# Side-chain changes in a nanobody designed against an acylphosphatase

## Sequences and site

The target, an acylphosphatase from Hyphomicrobiales: MIANVIRHVVFRGRVQGVGFRDFVLEEAAQQGLEGWVRNRADRVSVEAVFSGPGDVVATVIEVCRMGPPAARVDALDQRDGTTQELALGQPGSFVRVPTL

The starting nanobody: QVQLQESGGGLVQPGGSLRLSCAASGDILSFLFNGWYRQSPGKQRELVATILRSGRRYHVYSVKGRFTISRENAKNAWYLQMNSLKPEDTGVYYCHAVDESFQSSWGQGTQVTVSS

Computed backbone of the complex, before any changes:
């Protein structure tokens, strides 16, 4: 059984106004991950927290790095997330949360 | 310190097939997933396919039905079978793996050229 992880990820680049949050939400939900996605107020970042089996989380992050056709991910920062960060979303699902 | 080495690239006609191999110097069971990326001239490196530690496979839409990723744990290797090749598939193909610390390892790349 592969251990669950929580990963905090910031996608930077042309990632707002191009369907990126919807892309992340669809991929994460399709794979059964818990967590959330939001725009950052800087207009060039999308922040996400993914929780689930480590191999699924790792794969979803790589798929999201590609993004929808109109997006361009120039940089990606990631680290372990916390249960407090995960709690911004809803247990058992992957949701959008408000722009911060 | 895991090293990855690709092989199996080359020149092939449109509609042809190639099988790429990636050999790892360490135990591939330590990876969360194994994958393949490609870089076409003038474009950014893009994901092609992954095989997760669980054995689940993911292929990007543009290659779905034509390419198949597979893995042989006993040989510390994974593969990309590429069928119905198109000129658009031309590029440098890199094997890729991510470990339990979310650290990436990359091969040096193997050239695939599809032209008549």
């Amino acid at each position: 059984m592969i251990a669950n992880v929580i990963r905090h990820v910031v996608f930077r680049g042309r990632v707002q106004g191009v369907g990126f949050r919807d892309f992340v939400l669809e991929e994460a939900a399709q794979q059964g991950l818990e967590g959330w996605v939001r725009n950052r107020a800087d207009r060039v970042s999308v922040e996400a927290v993914f929780s689930g089996p480590g191999d699924v989380v790792a794969t979803v992050i790589e798929v999201c790095r590609m993004g929808p056709p109109a997006a361009r991910v120039d940089a990606l920062d990631q680290r372990d997330g916390t249960t407090q960060e995960l709690a911004l979303g809803q247990p058992g699902s992957f949701v959008r949360v408000p722009t911060l | 310190q895991v090293q990855l080495q690709e092989s199996g690239g080359g020149l092939v006609q449109p509609g042809g097939s190639l099988r790429l191999s990636c050999a790892a110097s360490g135990d591939i069971l330590s990876f969360l997933f194994n994958g393949w990326y490609r870089q076409s001239p003038g474009k950014q490196r893009e994901l092609v396919a992954t095989i997760l530690r669980s054995g689940r496979r993911y292929h990007v839409y543009s290659v779905k039905g034509r390419f198949t990723i597979s893995r042989e744990n006993a040989k510390n290797a994974w593969y990309l079978q590429m069928n119905s090749l198109k000129p658009e598939d031309t590029g440098v193909y890199y094997c890729h793996a991510v470990d339990e610390s979310f650290q990436s390892s990359w091969g040096q790349g193997t050239q695939v050229t599809v032209s008549s």

The site centred on the target helix that includes Gly54 to Met66, flanked by Gln31 on another helix, Val5 and Arg7 on a strand, and Ile2 in a loop. The binder met it with all three CDR loops and part of its framework. Both chains are numbered sequentially, without an antibody numbering scheme.

All structures and binding effects here were computed, and experiments might show otherwise. At each step a script changed the parent sequence, meaning the best design so far. Changed residues always belong to the binder, and their contact partners to the target.

## Step 1: L32I

Leu32, in CDR1, lay against the target's Gly54, Asp55 and Ala58. With L32I, predicted binding moved downward, and the change was discarded. Ile32 reached only Asp55. The binder's Phe102 gained contact with Gly54, but its Ser54 lost a hydrogen bond to Asp55. Branching close to the backbone may suit this shallow surface poorly.

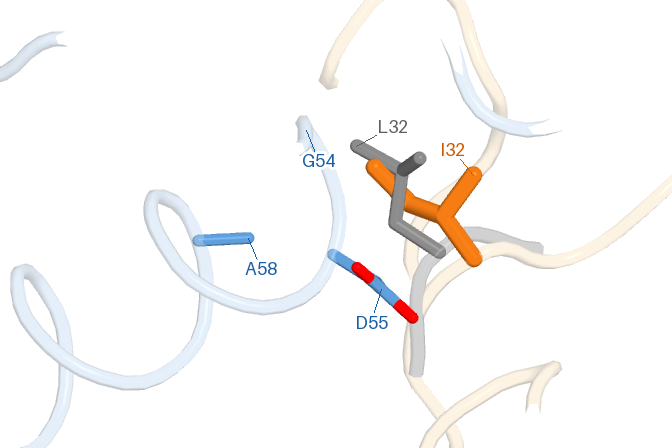
L32I beside target Gly54, Asp55 and Ala58, with the old side chain gray, the new one orange and target residues blue. Dashes in these pictures mark polar contacts in a single prediction; a bond that most other predictions lack is treated as absent in the text.

## Step 2: L52F/R56S

In CDR2, Leu52 touched Asp55, Val56 and Thr59, while Arg56 hydrogen-bonded to Gln31. The L52F/R56S variant was predicted to bind far less favorably than the parent sequence. No reliable arrangement of the complex emerged. A phenyl ring may have crowded the helix, although the two changes were not separated.

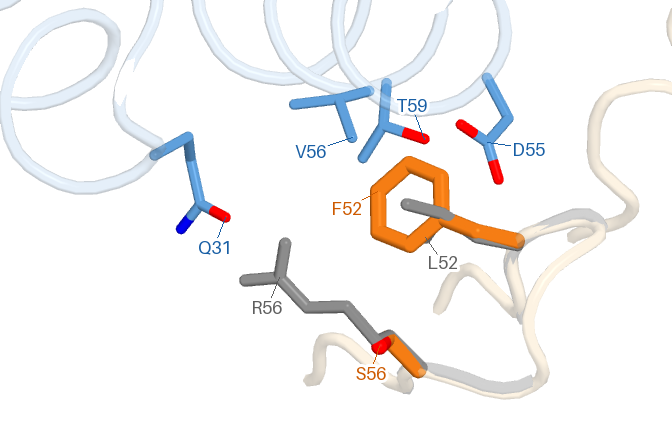
L52F/R56S laid onto the earlier pose, near target Gln31, Asp55, Val56 and Thr59.

## Step 3: L32M/T50V/R53V

Leu32 covered Gly54, Asp55 and Ala58; in CDR2, Thr50 grazed Thr59 and Arg53 rested on Ile2 and Asp55. For L32M/T50V/R53V, the computed strength of binding shrank. Val50 sat more closely against Thr59, but Met32 let go of Ala58, Val53 kept only Ile2, and the binder's Ser54 stopped hydrogen-bonding to Asp55. The losses around that aspartate probably outweighed the added nonpolar contact.

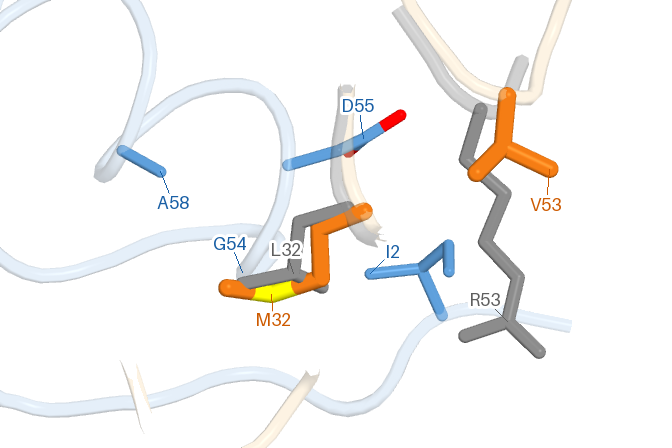
L32M and R53V with target Ile2, Gly54, Asp55 and Ala58.

## Step 4: L52K

Leu52, lying across Asp55, Val56 and Thr59, became lysine. L52K was predicted to leave the binder much less able to bind the target, and the complex could not be placed with confidence. Lysine might have paired with Asp55, but the cost of burying a long, charged side chain was probably greater.

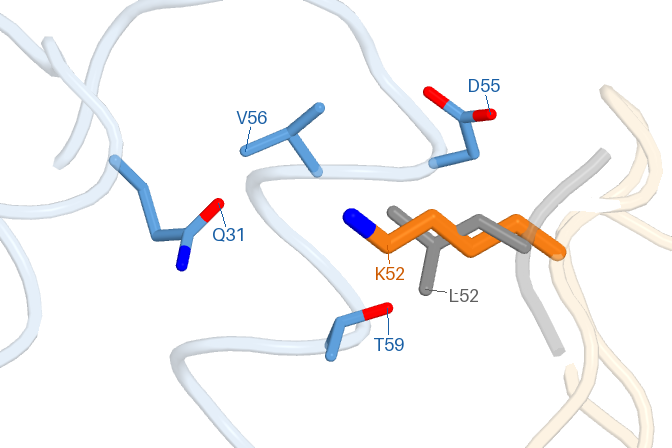
L52K near target Gln31, Asp55, Val56 and Thr59.

## Step 5: L32E/R53L

Leu32, over Gly54, Asp55 and Ala58, was replaced together with Arg53, which touched Ile2 and Asp55. In the model, L32E/R53L strongly disfavored complex formation, leaving no dependable binding geometry. Adding a negative charge beside Asp55 while removing a positive one could have caused repulsion.

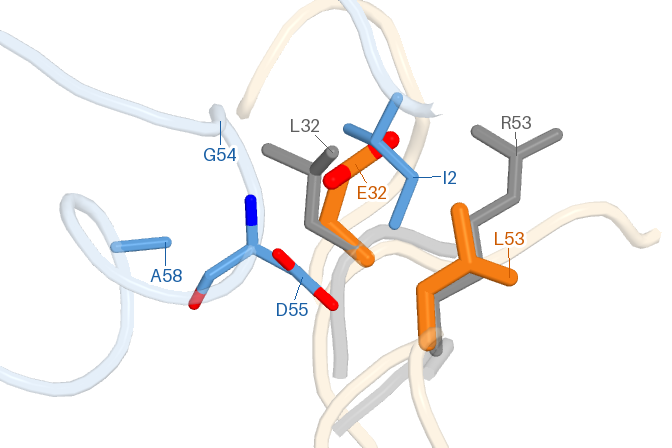
L32E/R53L laid onto the earlier pose, near target Ile2, Gly54, Asp55 and Ala58.

## Step 6: L52S/R53A/Q103R

Leu52 contacted Asp55, Val56 and Thr59, Arg53 contacted Ile2 and Asp55, and Gln103 in CDR3 had no lasting partner. L52S/R53A/Q103R made for a better predicted binder and became the parent sequence.

Ser52 gave up Val56 and Thr59 but hydrogen-bonded to Asp55. Ala53 kept the arginine's partners, Arg103 stayed free, and the binder's Phe102 picked up Gly54. A short hydroxyl side chain is a natural partner for a carboxylate, although no single change can be credited.

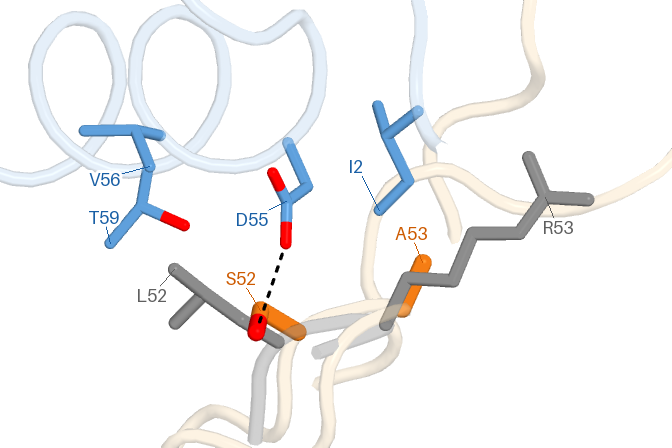
L52S and R53A with target Ile2, Asp55, Val56 and Thr59.

## Step 7: L32T/S52N

Leu32 still covered Gly54, Asp55 and Ala58, and Ser52 now hydrogen-bonded to Asp55. After L32T/S52N, modelled binding fell steeply, with no trustworthy placement of the binder. Threonine branches like the isoleucine of step 1, and asparagine may have been too long to reproduce the serine's bond.

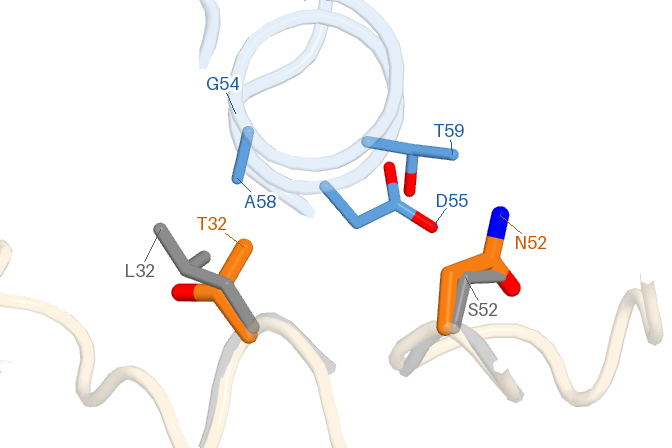
L32T/S52N laid onto the earlier pose, near target Gly54, Asp55, Ala58 and Thr59.

## Step 8: V98L

Val98, in CDR3, only brushed Ala58. The V98L variant was predicted to bind less favorably than the parent sequence. Leu98 came no closer, while the binder's His96 lost Glu62 and its Phe102 lost Gly54. The larger side chain may have disturbed the loop.

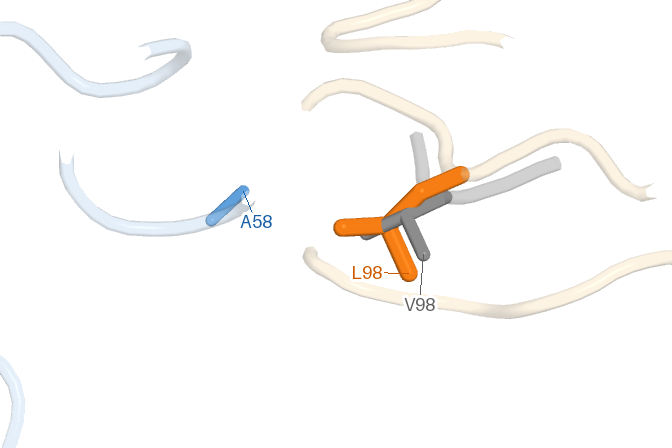
V98L beside target Ala58.

## Step 9: F31L

Phe31, in CDR1, had no stable contact with the target. With F31L, the predicted strength of binding stayed about the same, and the parent sequence was retained. Leu31 was equally uninvolved, as expected for a position outside the interface.

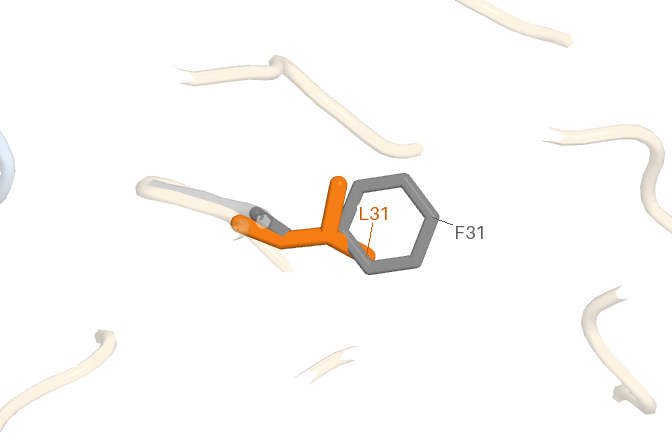
F31L, with no target residue close enough to be drawn.

## Step 10: F33G/S52L/F102Y

Phe33 in CDR1 touched Ala58 and Glu62, Ser52 bonded to Asp55, and Phe102 in CDR3 lay among Val5, Arg7, Gly54, Val57 and Ala58. F33G/S52L/F102Y was predicted to leave the binder about as able to bind as before, and was not kept.

Gly33 lost contact, while Leu52 again spanned Asp55, Val56 and Thr59. Tyr102 kept Arg7 and Ala58 and hydrogen-bonded to the Gly54 backbone, but left Val5 and Val57. Gains and losses may have cancelled.

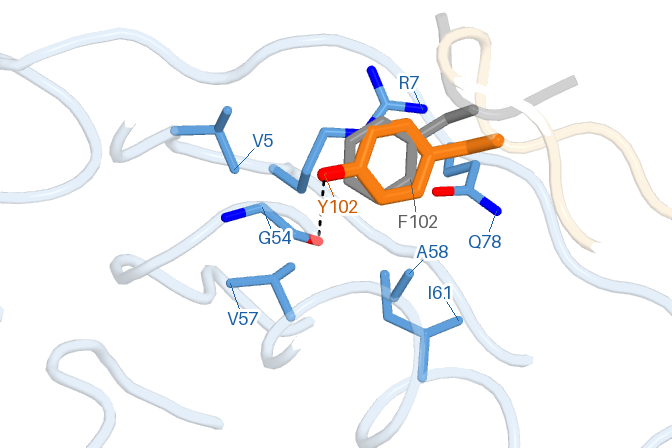
F102Y among target Val5, Arg7, Gly54, Val57, Ala58, Ile61 and Gln78.

## Step 11: F31L/L32Y

Phe31 had no partner, whereas Leu32 rested on Gly54, Asp55 and Ala58. In the model, F31L/L32Y favored complex formation, and both changes entered the parent sequence.

Leu31 remained free, and Tyr32 touched the same residues as the leucine. Because F31L alone had been neutral, the tyrosine was the likely source of the gain. Glycine and alanine leave a flat patch on a helix, which a ring may cover more fully.

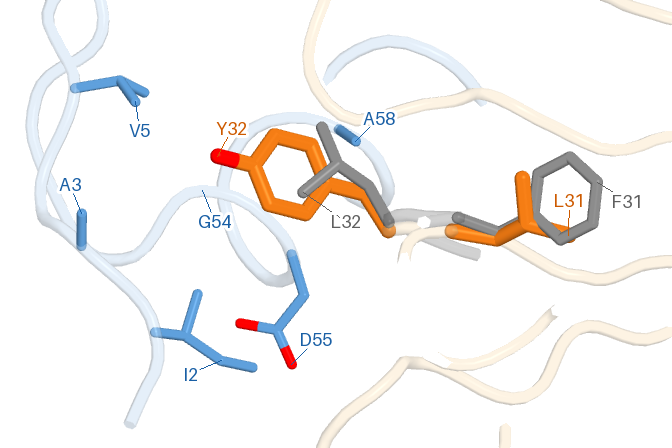
F31L/L32Y near target Ile2, Ala3, Val5, Gly54, Asp55 and Ala58.

## Step 12: S101R

Ser101, in CDR3, did not steadily engage the target. S101R made for an essentially unchanged predicted binder and was set aside. Arg101 found no partner either, so its charge apparently added little.

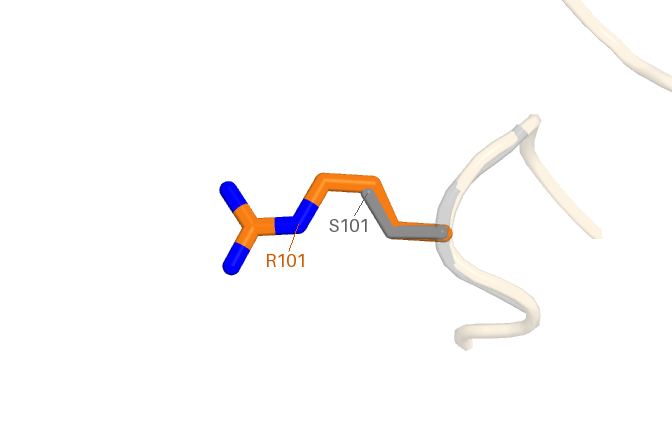
S101R, with no target residue near enough to be drawn.

## Step 13: Y32S/S52G/Y58F

Tyr32 covered Gly54, Asp55 and Ala58, Ser52 bonded to Asp55, and Tyr58 in CDR2 leaned on Val63. With Y32S/S52G/Y58F, computed binding moved sharply downward.

Ser32 only skimmed Asp55 and Ala58, Gly52 scarcely reached Asp55, and the binder's Arg56 lost its bond to Gln31. Phe58 kept Val63 and added Thr59. Stripping side chains from around Asp55 probably cost more than this returned.

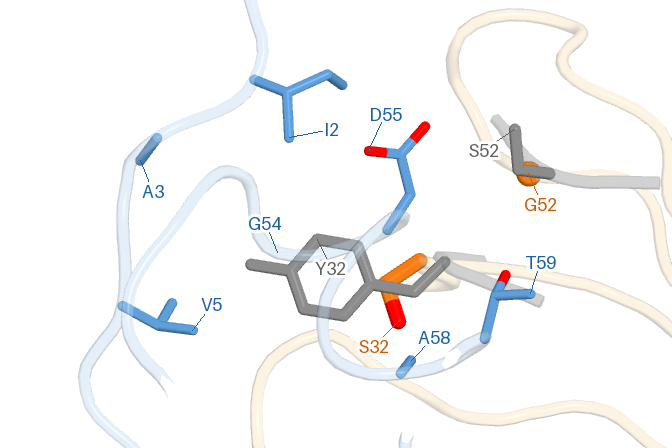
Y32S and S52G near target Ile2, Ala3, Val5, Gly54, Asp55, Ala58 and Thr59.

## Step 14: F33I

Phe33 sat against Ala58, Thr59 and Glu62. The F33I variant was computed to bind far more favorably and became the parent sequence. Ile33 had the same partners, so the contacts alone did not explain the gain. A compact aliphatic side chain may fit this part of the helix with less strain than a ring.

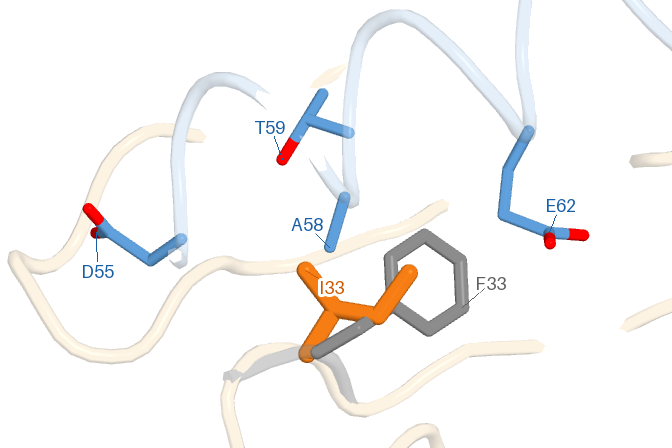
F33I with target Asp55, Ala58, Thr59 and Glu62.

## Step 15: I33Y/R56Y/F102Y

Ile33 touched Ala58, Thr59 and Glu62, Arg56 bonded to Gln31, and Phe102 lay among Val5, Arg7, Val57, Ala58 and Ile61. For I33Y/R56Y/F102Y, the predicted strength of binding dropped greatly.

Tyr33 lost Ala58, while Tyr56 lay against Gln31 and preserved the hydrogen bond. Tyr102 exchanged Val5 and Ile61 for Gln78 and a bond to the Gly54 backbone. Given step 14, restoring a ring at position 33 was a plausible cause, though it was not isolated.

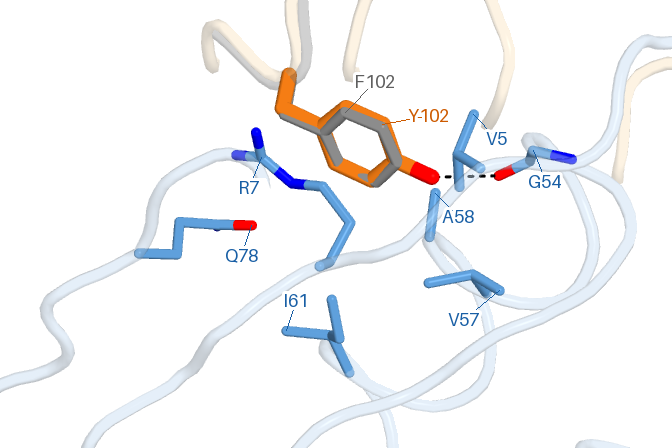
F102Y beside target Val5, Arg7, Gly54, Val57, Ala58, Ile61 and Gln78.

## Step 16: V98N

Val98 made glancing contact with Ala58 and Glu62. V98N was predicted to leave the binder less able to bind. Asn98 grazed only Ala58, too small a difference to explain the result. Since leucine also fared worse, valine may help to hold CDR3 in shape.

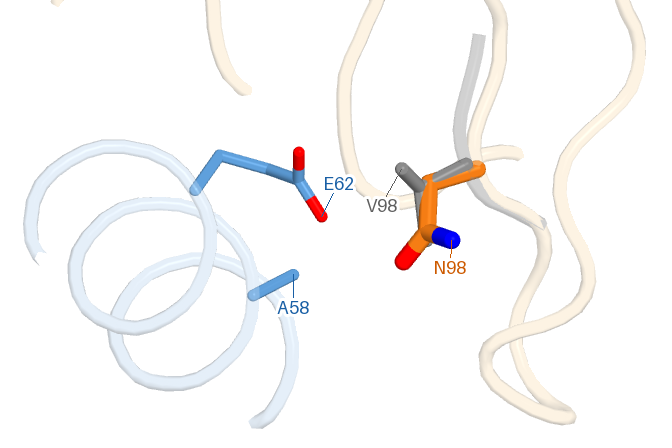
V98N near target Ala58 and Glu62.

## Step 17: R56G

Arg56, which hydrogen-bonded to Gln31, became glycine. In the model, R56G left complex formation roughly unaffected, and the parent sequence stood. Gly56 had no steady partner, while the binder's framework Glu46 gained contact with Met66. The bond to Gln31 therefore seemed dispensable, which pointed to L52F as the likelier problem in step 2.

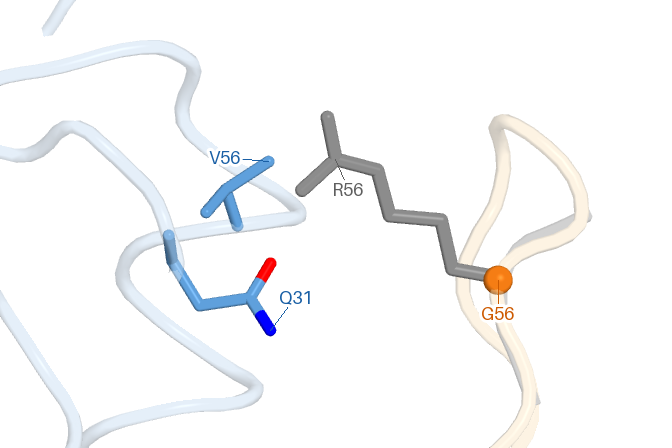
R56G near target Gln31 and Val56.

## The final design

The best design came from step 14 and carried F31L/L32Y/F33I/L52S/R53A/Q103R. Its interface was modelled with confidence, and it was predicted to bind far better than the starting nanobody.

Final sequence: QVQLQESGGGLVQPGGSLRLSCAASGDILSLYINGWYRQSPGKQRELVATISASGRRYHVYSVKGRFTISRENAKNAWYLQMNSLKPEDTGVYYCHAVDESFRSSWGQGTQVTVSS

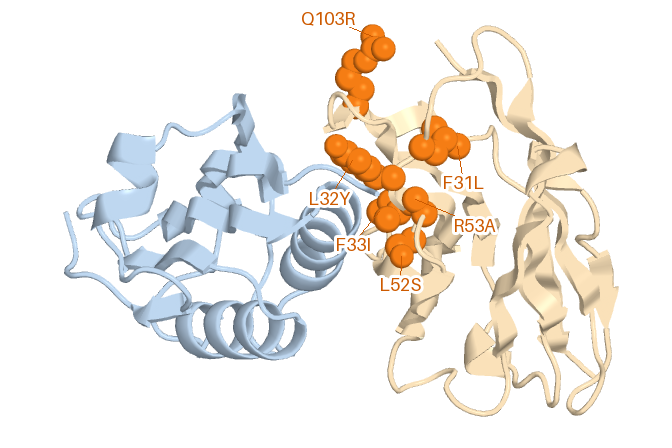
The final complex, with the target pale blue, the binder pale orange and side chains that differ from the start as orange spheres.

## What the predictions favor

The predictions favor close coverage of the target helix from Gly54 to Glu62. On the binder, that means a flat aromatic at position 32, over Gly54 and Ala58, and a compact hydrophobic residue at 33, against Ala58, Thr59 and Glu62. The best design surrounded the target's Asp55 with small residues: hydrogen-bonding serines at 52 and 54 and alanine at 53. Leucine at 52 was also workable.

In CDR3, valine was preferred at 98, and Phe102 reached the target's nonpolar Val5, Val57 and Ile61, with no clear advantage for tyrosine. The binder's Tyr37 and His96 engaged Glu62, and its Leu47 and Tyr58 covered Val63, but none was varied alone. Binder positions 31, 56 and 101 tolerated the single changes tried.

The models argue against isoleucine at 32, lysine at 52, and leucine or asparagine at 98. Evidence from combined changes also cautions against small polar or acidic residues at 32, tyrosine at 33, and phenylalanine, asparagine or glycine at 52.